# Side-chain swaps in a minibinder for a CN hydrolase domain

The target is a CN hydrolase domain-containing protein from Bacillota.

Target sequence: MFYVHLNSVWGGHKVKAGIQMCREIRFPEQWRHLAVHGAEVIFYLTNVKGEDNFPVWNSHLISRAAENQRFIISSNIAASEQGCSSMAVSPKGNILTELPAGEEAVQKVVIDLTEVSDWYLSQSRMDLM

Starting binder: SREELERIIAERRRRALRLELDIVEEADAAEDPAESERRSARELTVPVFASEKSDSPVHEKWVKISDILQEIERLEDELDRQ

Predicted complex (target, then binder):
């Protein structure tokens, strides 16, 4: 859990963010933990190949954003056999941008943190975790 | 020992986190002031990147992150064998 310090946009306002890596995509409880502790954006860093992973990994990323009502920003290697998309996903599960496989790219995306919601968390069964 | 592996993994995660923070903060600082003035207080500009071959500053940090991610995976595998 960490804060992103934004000097040029917010006058020093901090955004609470989380980070997840590689195999952690398979552990939904860790992403919920970040959300419960106030993360509004979760960065996912991975170096995964294998086109067979594509439907599963991307489904996880979309679900992690939607089920927690948080932004997910994933970054992966630029390989033609990319195992998941480098993409930004909104709290509603919408893909805001998705980078082409196999090409190096850096794309900036504007995310509106007012879309983050605690509604699902307020319904959460923490006693079941 | 298990505790030693956990300590090393935690240190590696902190290094990757610092590099990611640098990438995000650099992207924010490079924003066009005209675009920045149009932002509301709750809008954030974030980078989405895919990098393997580039001489950009993001590429240098990404190569380091990628190496750290591979190392963390090896250490996690070893931890699972404990």
């Amino acid at each position: 859990m960490f804060y992103v310090h934004l000097n040029s946009v917010w006058g020093g306002h901090k955004v609470k963010a989380g980070i997840q890596m590689c195999r952690e995509i398979r552990f939904p409880e860790q992403w919920r933990h970040l959300a419960v502790h106030g993360a509004e954006v979760i960065f996912y860093l991975t170096n995964v190949k294998g086109e067979d992973n594509f439907p599963v990994w991307n489904s996880h990323l979309i679900s992690r954003a939607a089920e927690n009502q948080r932004f997910i920003i994933s970054s992966n290697i630029a390989a033609s056999e990319q195992g998941c998309s480098s993409m930004a996903v909104s709290p509603k599960g919408n893909i805001l941008t998705e980078l082409p496989a196999g090409e190096e790219a850096v794309q900036k995306v504007v995310i509106d943190l007012t879309e983050v919601s605690d509604w699902y968390l307020s319904q959460s069964r923490m006693d079941l975790m | 020992s298990r505790e030693e592996l956990e300590r090393i993994i935690a240190e590696r995660r902190r290094r990757a986190l610092r590099l990611e923070l640098d990438i995000v903060e650099e992207a924010d600082a490079a924003e066009d002031p005209a675009e920045s003035e149009r932002r509301s207080a709750r809008e954030l500009t974030v980078p989405v990147f895919a990098s393997e071959k580039s001489d950009s500053p993001v590429h240098e940090k990404w190569v380091k992150i990628s190496d750290i991610l591979q190392e963390i995976e090896r250490l996690e595998d070893e931890l699972d064998r404990q």

All structures and changes in binding described here are computed predictions, not measurements.

## 1. S51F

With S51F, predicted affinity is essentially unchanged. The binder's loop residue Ser51 hydrogen-bonds to target Glu104, which a phenyl ring cannot do, and binder Lys53 also lets go of that glutamate. Phe51 instead makes backbone hydrogen bonds with target Asn76 and Ala78, perhaps in compensation. The starting design remains the parent.

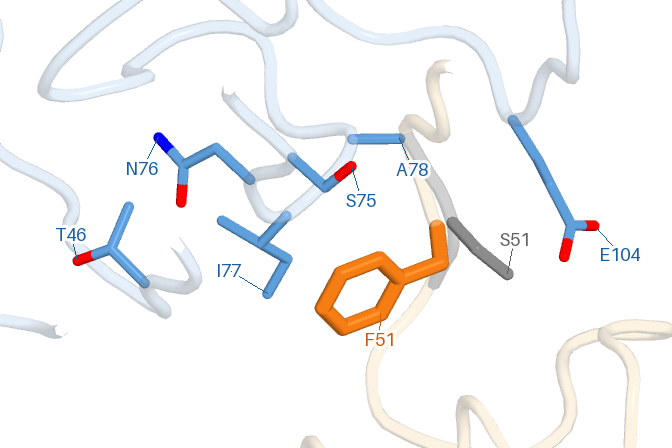
S51F near target Asn76, Ala78 and Glu104, with the old side chain gray, the new one orange and target residues blue. Here and below, any dashes link polar atoms that lie close in one sampled model; a bond that most other predictions lack is treated as absent in the text.

## 2. I72L and E76D

This pair comes out far behind in the prediction, with no reliable bound structure. In the parent's third helix, Ile72 rests on target Met21 and Glu76 on target Arg23. Leucine branches differently and aspartate has less reach, so either could spoil the fit. Neither is kept.

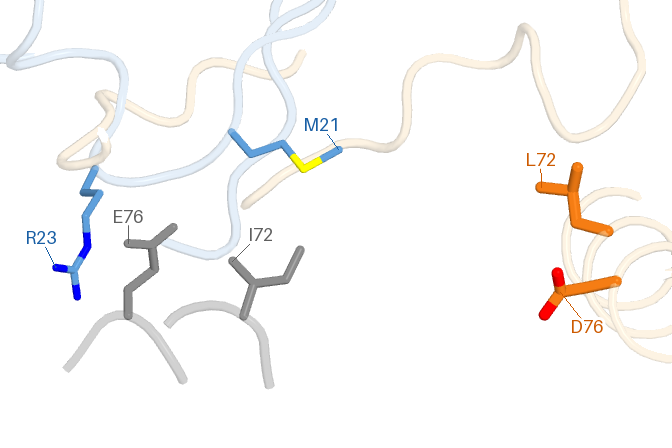
E76D and I72L, laid onto the parent's pose, beside target Met21 and Arg23.

## 3. S54N

S54N ranks level with the parent. Binder Ser54, in a loop, only grazes target Glu104, while the longer asparagine hydrogen-bonds to it. The bond may add little because water competes for such polar groups. The parent stands.

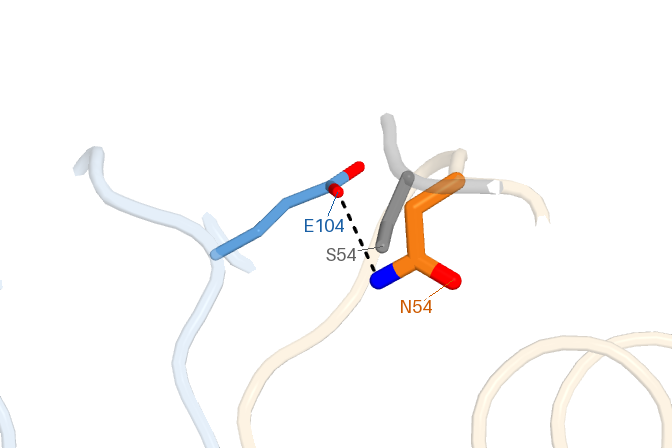
S54N beside target Glu104.

## 4. V48Y

V48Y leaves the design about as likely to bind, by the model. Val48, on the binder's strand, sits against target Ser86, Met87, Thr97 and Leu99. Tyrosine keeps these neighbours, reaches target Ile73 and hydrogen-bonds to Thr97. However, binder Arg39 loses target Val110, and binder Arg42 loses its salt bridge to target Glu40. The ring fits without net benefit and is not adopted.

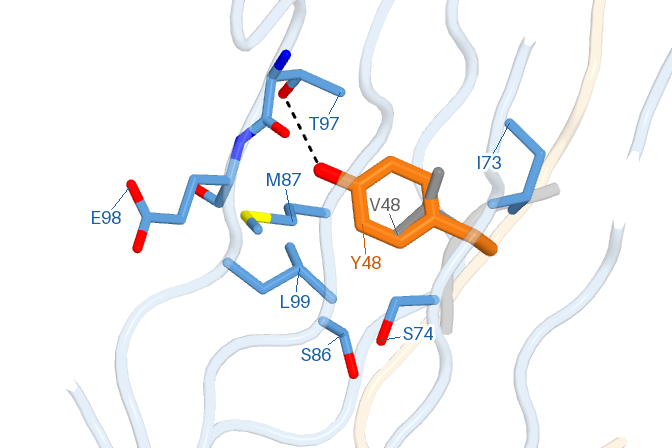
V48Y among target Ile73, Ser86, Met87, Thr97 and Leu99.

## 5. R39M, L44F and L69V

Together these swaps make no real difference to the ranking. Binder Met39 gives up arginine's contact with target Val110. On the strand, Phe44 leaves target Trp10 and Val15 for Ile73 and Val109, and its backbone pairing shifts from Ile111 to Val109. In the third helix, Val69 trades target Cys22 for Ile77. Gains and losses may cancel, and the parent stays.

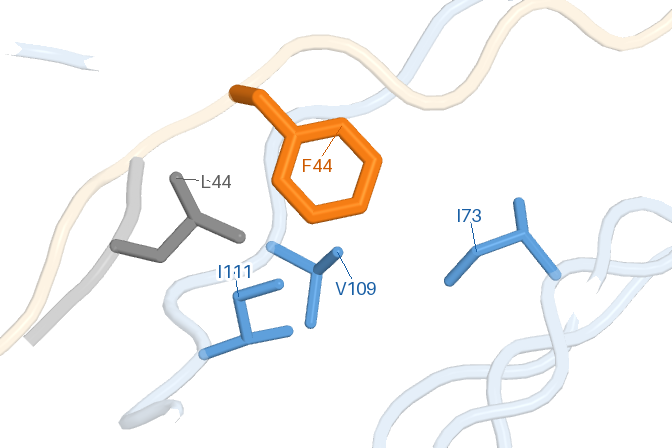
L44F near target Ile73, Val109 and Ile111, with the old binder laid onto the new pose.

## 6. V24D, E73H and E76A

Predicted affinity falls sharply with this trio, and the model cannot place the binder with confidence. Aspartate puts a charge where binder Val24 meets the ring of target Phe43. Histidine removes the acid with which binder Glu73 pairs to target Arg23, and alanine cuts short binder Glu76, which lies against the same arginine. Any of these could be responsible, and all are dropped.

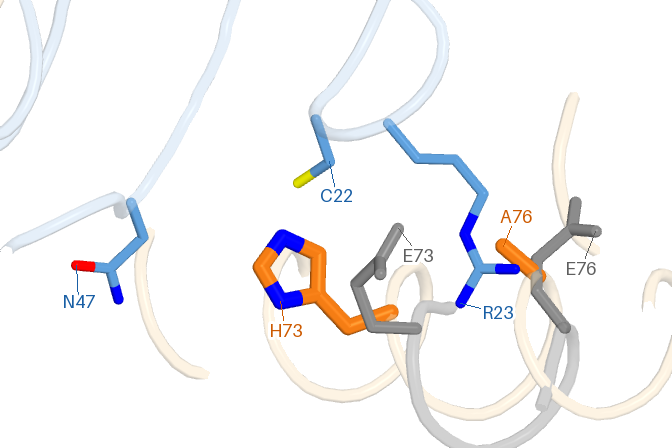
E73H and E76A, laid onto the parent's pose, near target Cys22, Arg23 and Asn47.

## 7. L21A, S36R and R42G

This design ties with the parent in the prediction and does not replace it. Binder positions 21 and 36 have little or no target contact before or after. Binder Arg42 has plenty, including a hydrogen bond to target His13 and the Glu40 salt bridge. Gly42 retains only the backbone bond to target Leu113, hinting that the main chain matters most here.

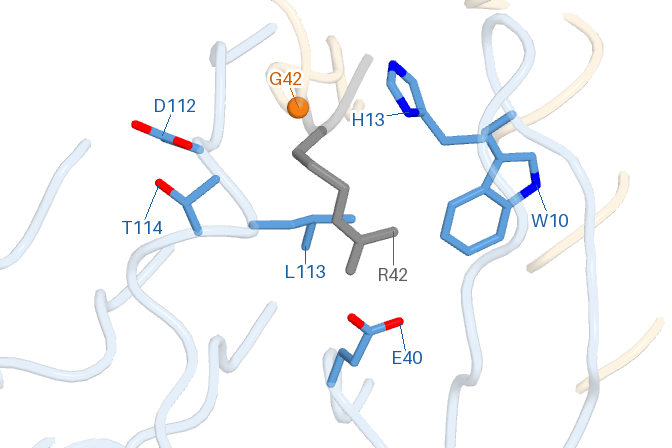
R42G near target His13, Glu40, Leu113 and Thr114.

## 8. L44M, E52G and I72V

These swaps come out ahead in the prediction, and the design becomes the parent. Binder Met44 keeps leucine's contacts with target Trp10, Val15 and Ile111 and adds Leu113, as suits a long, flexible chain in a hydrophobic patch. Gly52 loses target Ala78 and a hydrogen bond to Glu104, but binder Ser51 gains a backbone bond with Ala78. Val72 still touches target Met21. The credit cannot be assigned to any one swap.

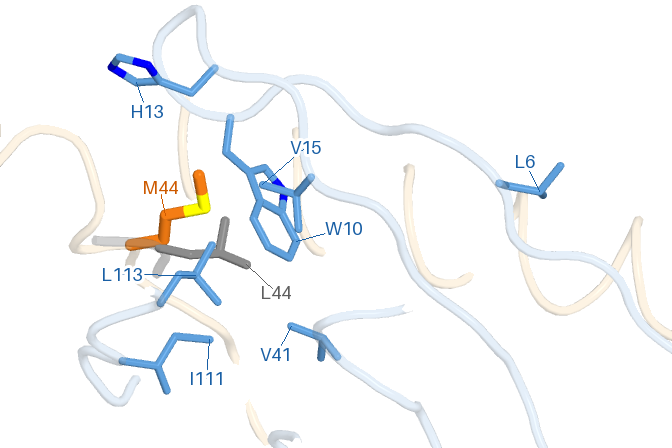
L44M among target Trp10, Val15, Ile111 and Leu113.

## 9. V46F, F49D and V72L

The combination is much less likely to bind, by the model, and yields no trustworthy complex. On the strand, binder Val46 nestles against target Phe43, Ile73 and Ile111, where a ring may be too large. Aspartate replaces the ring that binder Phe49 lays on target Ser75 and Val106. Leu72, facing target Met21, also appeared in design 2, which casts suspicion on it without isolating it. The parent is retained.

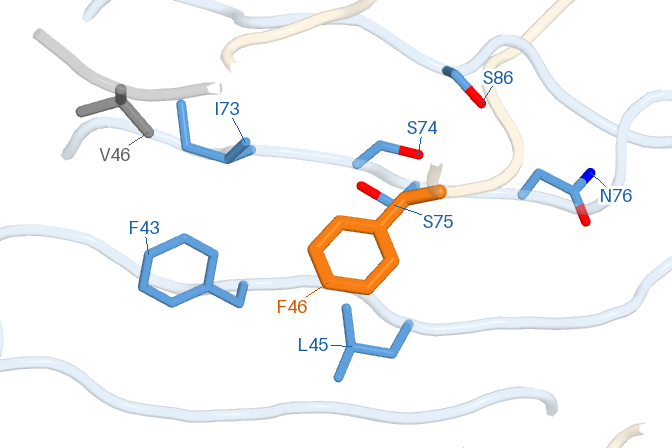
V46F, laid onto the parent's pose, near target Phe43, Leu45 and Ile73.

## 10. R39S and E43P

The design with R39S and E43P ranks lower and is set aside. Binder Ser39 loses target Val110, though Met39 did so in design 5 without an overall penalty. Pro43 is therefore the likelier cause. It removes a repulsion between binder Glu43 and target Asp112, but makes only faint contact with the target, and its constrained backbone suits a strand poorly.

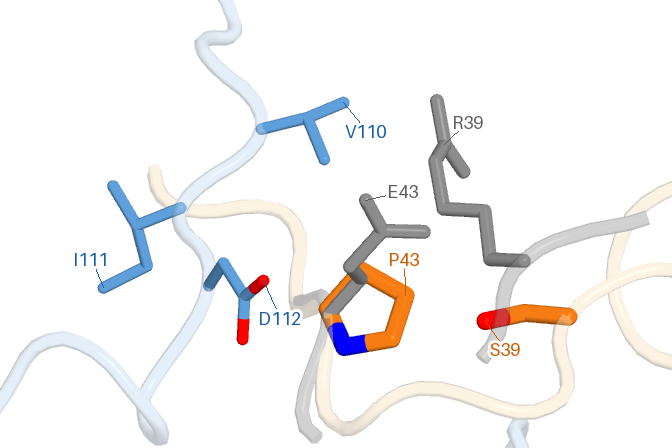
E43P and R39S near target Val110, Ile111 and Asp112.

## 11. S36R

Predicted affinity rises with S36R alone, giving a new parent. Neither serine nor arginine at this site in the binder's second helix touches the target consistently, so contacts do not explain the gain. Arginine may favor the helix, although no net gain appeared when it accompanied other swaps in design 7.

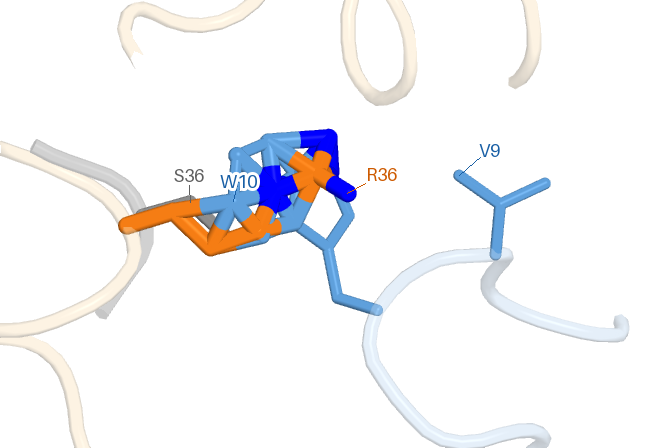
S36R with target Val9 and Trp10.

## 12. R42G

On its own, R42G neither raises nor lowers the ranking appreciably. The binder loses its salt bridge to target Glu40 and its packing against Leu113 and Thr114, but keeps the backbone bond to Leu113. This supports the reading of design 7 that the side chain is dispensable. The parent keeps Arg42.

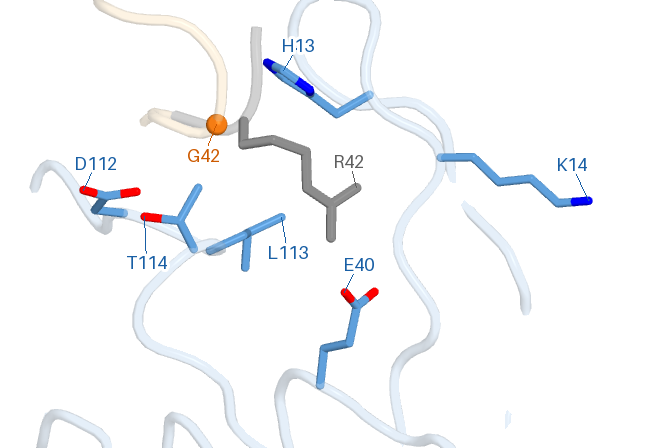
R42G beside target Glu40, Leu113 and Thr114.

## 13. D77P

D77P comes out behind in the prediction and is discarded. Binder Asp77 forms a salt bridge with target Arg23, which proline hardly reaches. Binder Glu73 loses its bridge to that arginine too. Proline lacks the amide hydrogen a helix needs, so distortion of the third helix may compound the loss of charge.

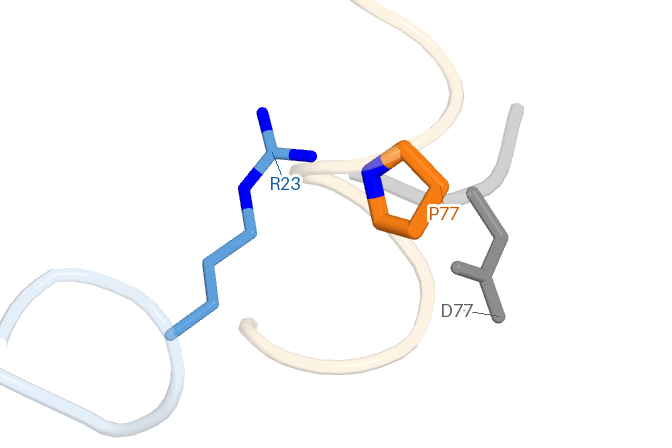
D77P beside target Arg23.

## 14. A50V and E73D

This pair is less likely to bind, by the model, and is not carried forward. Binder Val50 preserves the strand's backbone bond to target Ala105 and adds contact with Leu99 and Glu104. Asp73 still pairs with target Arg23 but loses glutamate's contact with Cys22, and binder Ser66 parts from target Asn47. The shorter acid may pull the helix out of position, though valine could also be the cause.

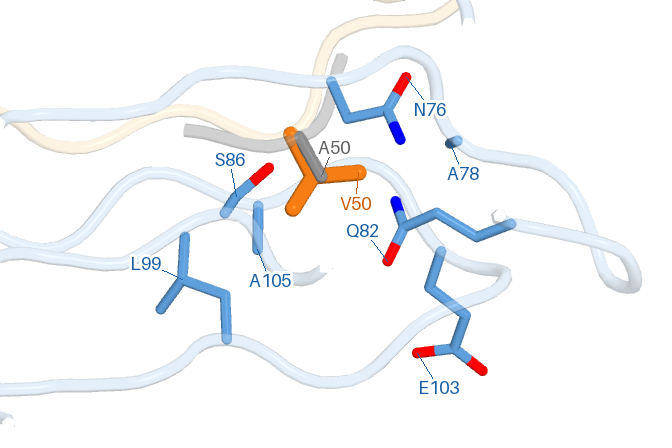
A50V near target Leu99, Glu103 and Ala105.

## 15. A27P and D28S

With A27P and D28S the design ranks far lower, and the parent stays. Binder Pro27 loses alanine's light touch on target Lys108, and Ser28 loses aspartate's contact with Trp10. Farther back along this first helix, binder Arg13, Glu20 and Val24 lose target Met21, Leu45 and Phe43, respectively. Such widespread change suggests that proline disturbs the helix, although it is not tested alone.

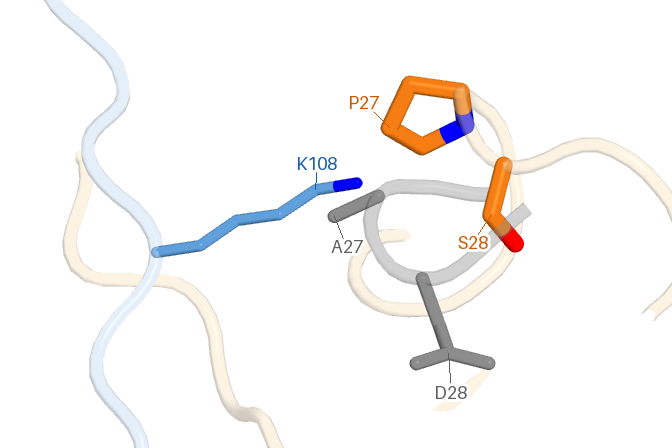
D28S and A27P near target Lys108, with the old binder laid onto the new pose.

## 16. E31K

Predicted affinity falls with the charge reversal E31K, which is not kept. This binder loop position has no lasting target contact in either form. Binder Glu25 and Ala27 even gain contacts with target Trp10 and Lys108, so the contacts leave the decline unexplained.

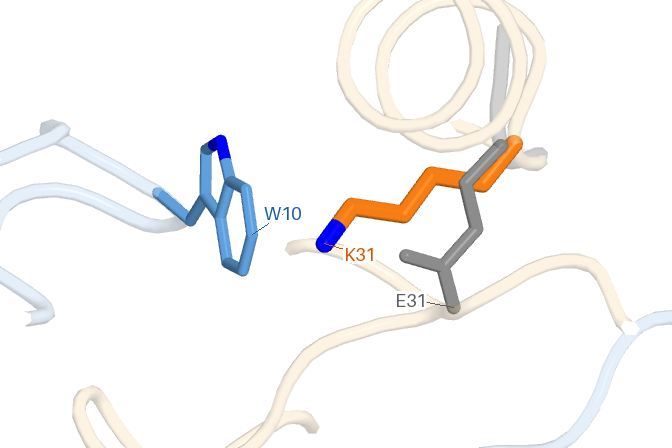
E31K with target Trp10.

## 17. R13K and V24T

These first-helix swaps rank higher, and both pass into the new parent. Binder Lys13 keeps arginine's salt bridge to target Glu24 and its contact with Met21, while leaving Phe2 for Val4 and Ile19. Thr24 moves from target Phe43 to Trp10, and binder Leu17 takes up Phe43. The helix seems to settle differently, perhaps helped by lysine's slender chain and by threonine, which is valine-shaped and uncharged. Their separate effects are unknown.

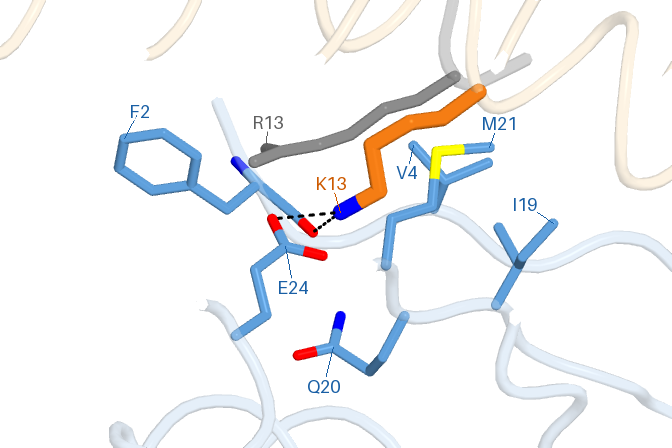
R13K among target Phe2, Val4, Ile19, Met21 and Glu24.

## 18. E76Q

E76Q comes out behind in the prediction and is dropped. Binder Glu76 forms a salt bridge with target Arg23 but lies near the like-charged Glu24. Glutamine removes that repulsion and hydrogen-bonds to both, yet forfeits the bridge. Together with the aspartate and alanine of designs 2 and 6, this suggests that the position needs both charge and reach.

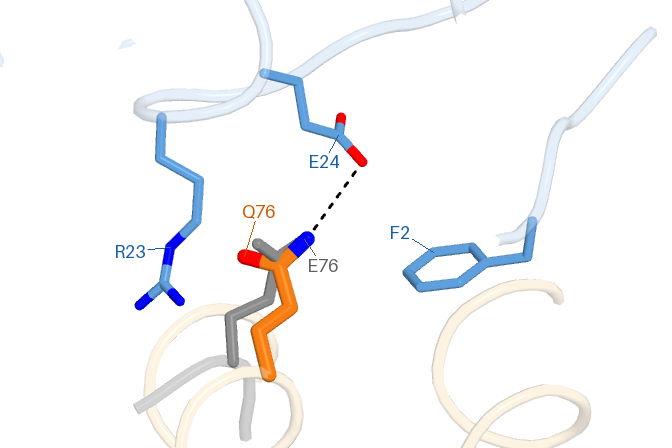
E76Q near target Phe2, Arg23 and Glu24.

## The resulting binder

Design 17 is the best overall and ranks far above the start, with a confidently predicted interface. It carries R13K, V24T, S36R, L44M, E52G and I72V.

Final binder: SREELERIIAERKRRALRLELDITEEADAAEDPAERERRSAREMTVPVFASGKSDSPVHEKWVKISDILQEVERLEDELDRQ

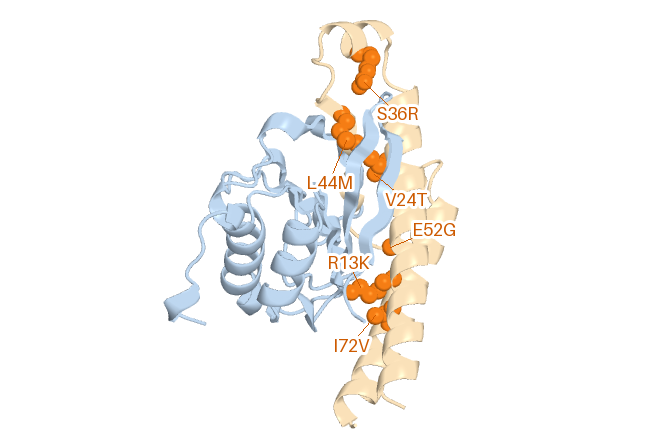
The final complex, with the target pale blue, the binder pale orange and side chains that differ from the start shown as orange spheres.

## What the predictions favor

The predictions favor a binder strand whose backbone, from position 42 to 50, pairs with the target between Leu113 and Ala105. Its inward-facing side chains are hydrophobic: methionine at 44, valine at 46, valine or tyrosine at 48 and phenylalanine at 49. The side chain at 42 is dispensable, and added hydrogen bonds in the following loop bring no evident gain.

On the binder's third helix, the model favors acids around target Arg23, with glutamate at 73 and 76 and aspartate at 77. Nonpolar residues at 69 and 72 cover target Met21, and valine or isoleucine is a safer choice than leucine at 72.

On the binder's first helix, the preferred arrangement has Lys13 paired with target Glu24, Leu17 against Phe43 and an uncharged Thr24 against Trp10. Binder Arg36 and Glu31 are also favored, for reasons the contacts do not reveal.

The predictions argue against proline within the helices or strand, and against shortening or neutralizing the acids facing target Arg23. Charge at binder positions 24 and 49 and bulk at 46 are suspect too, though each was tried only alongside other swaps.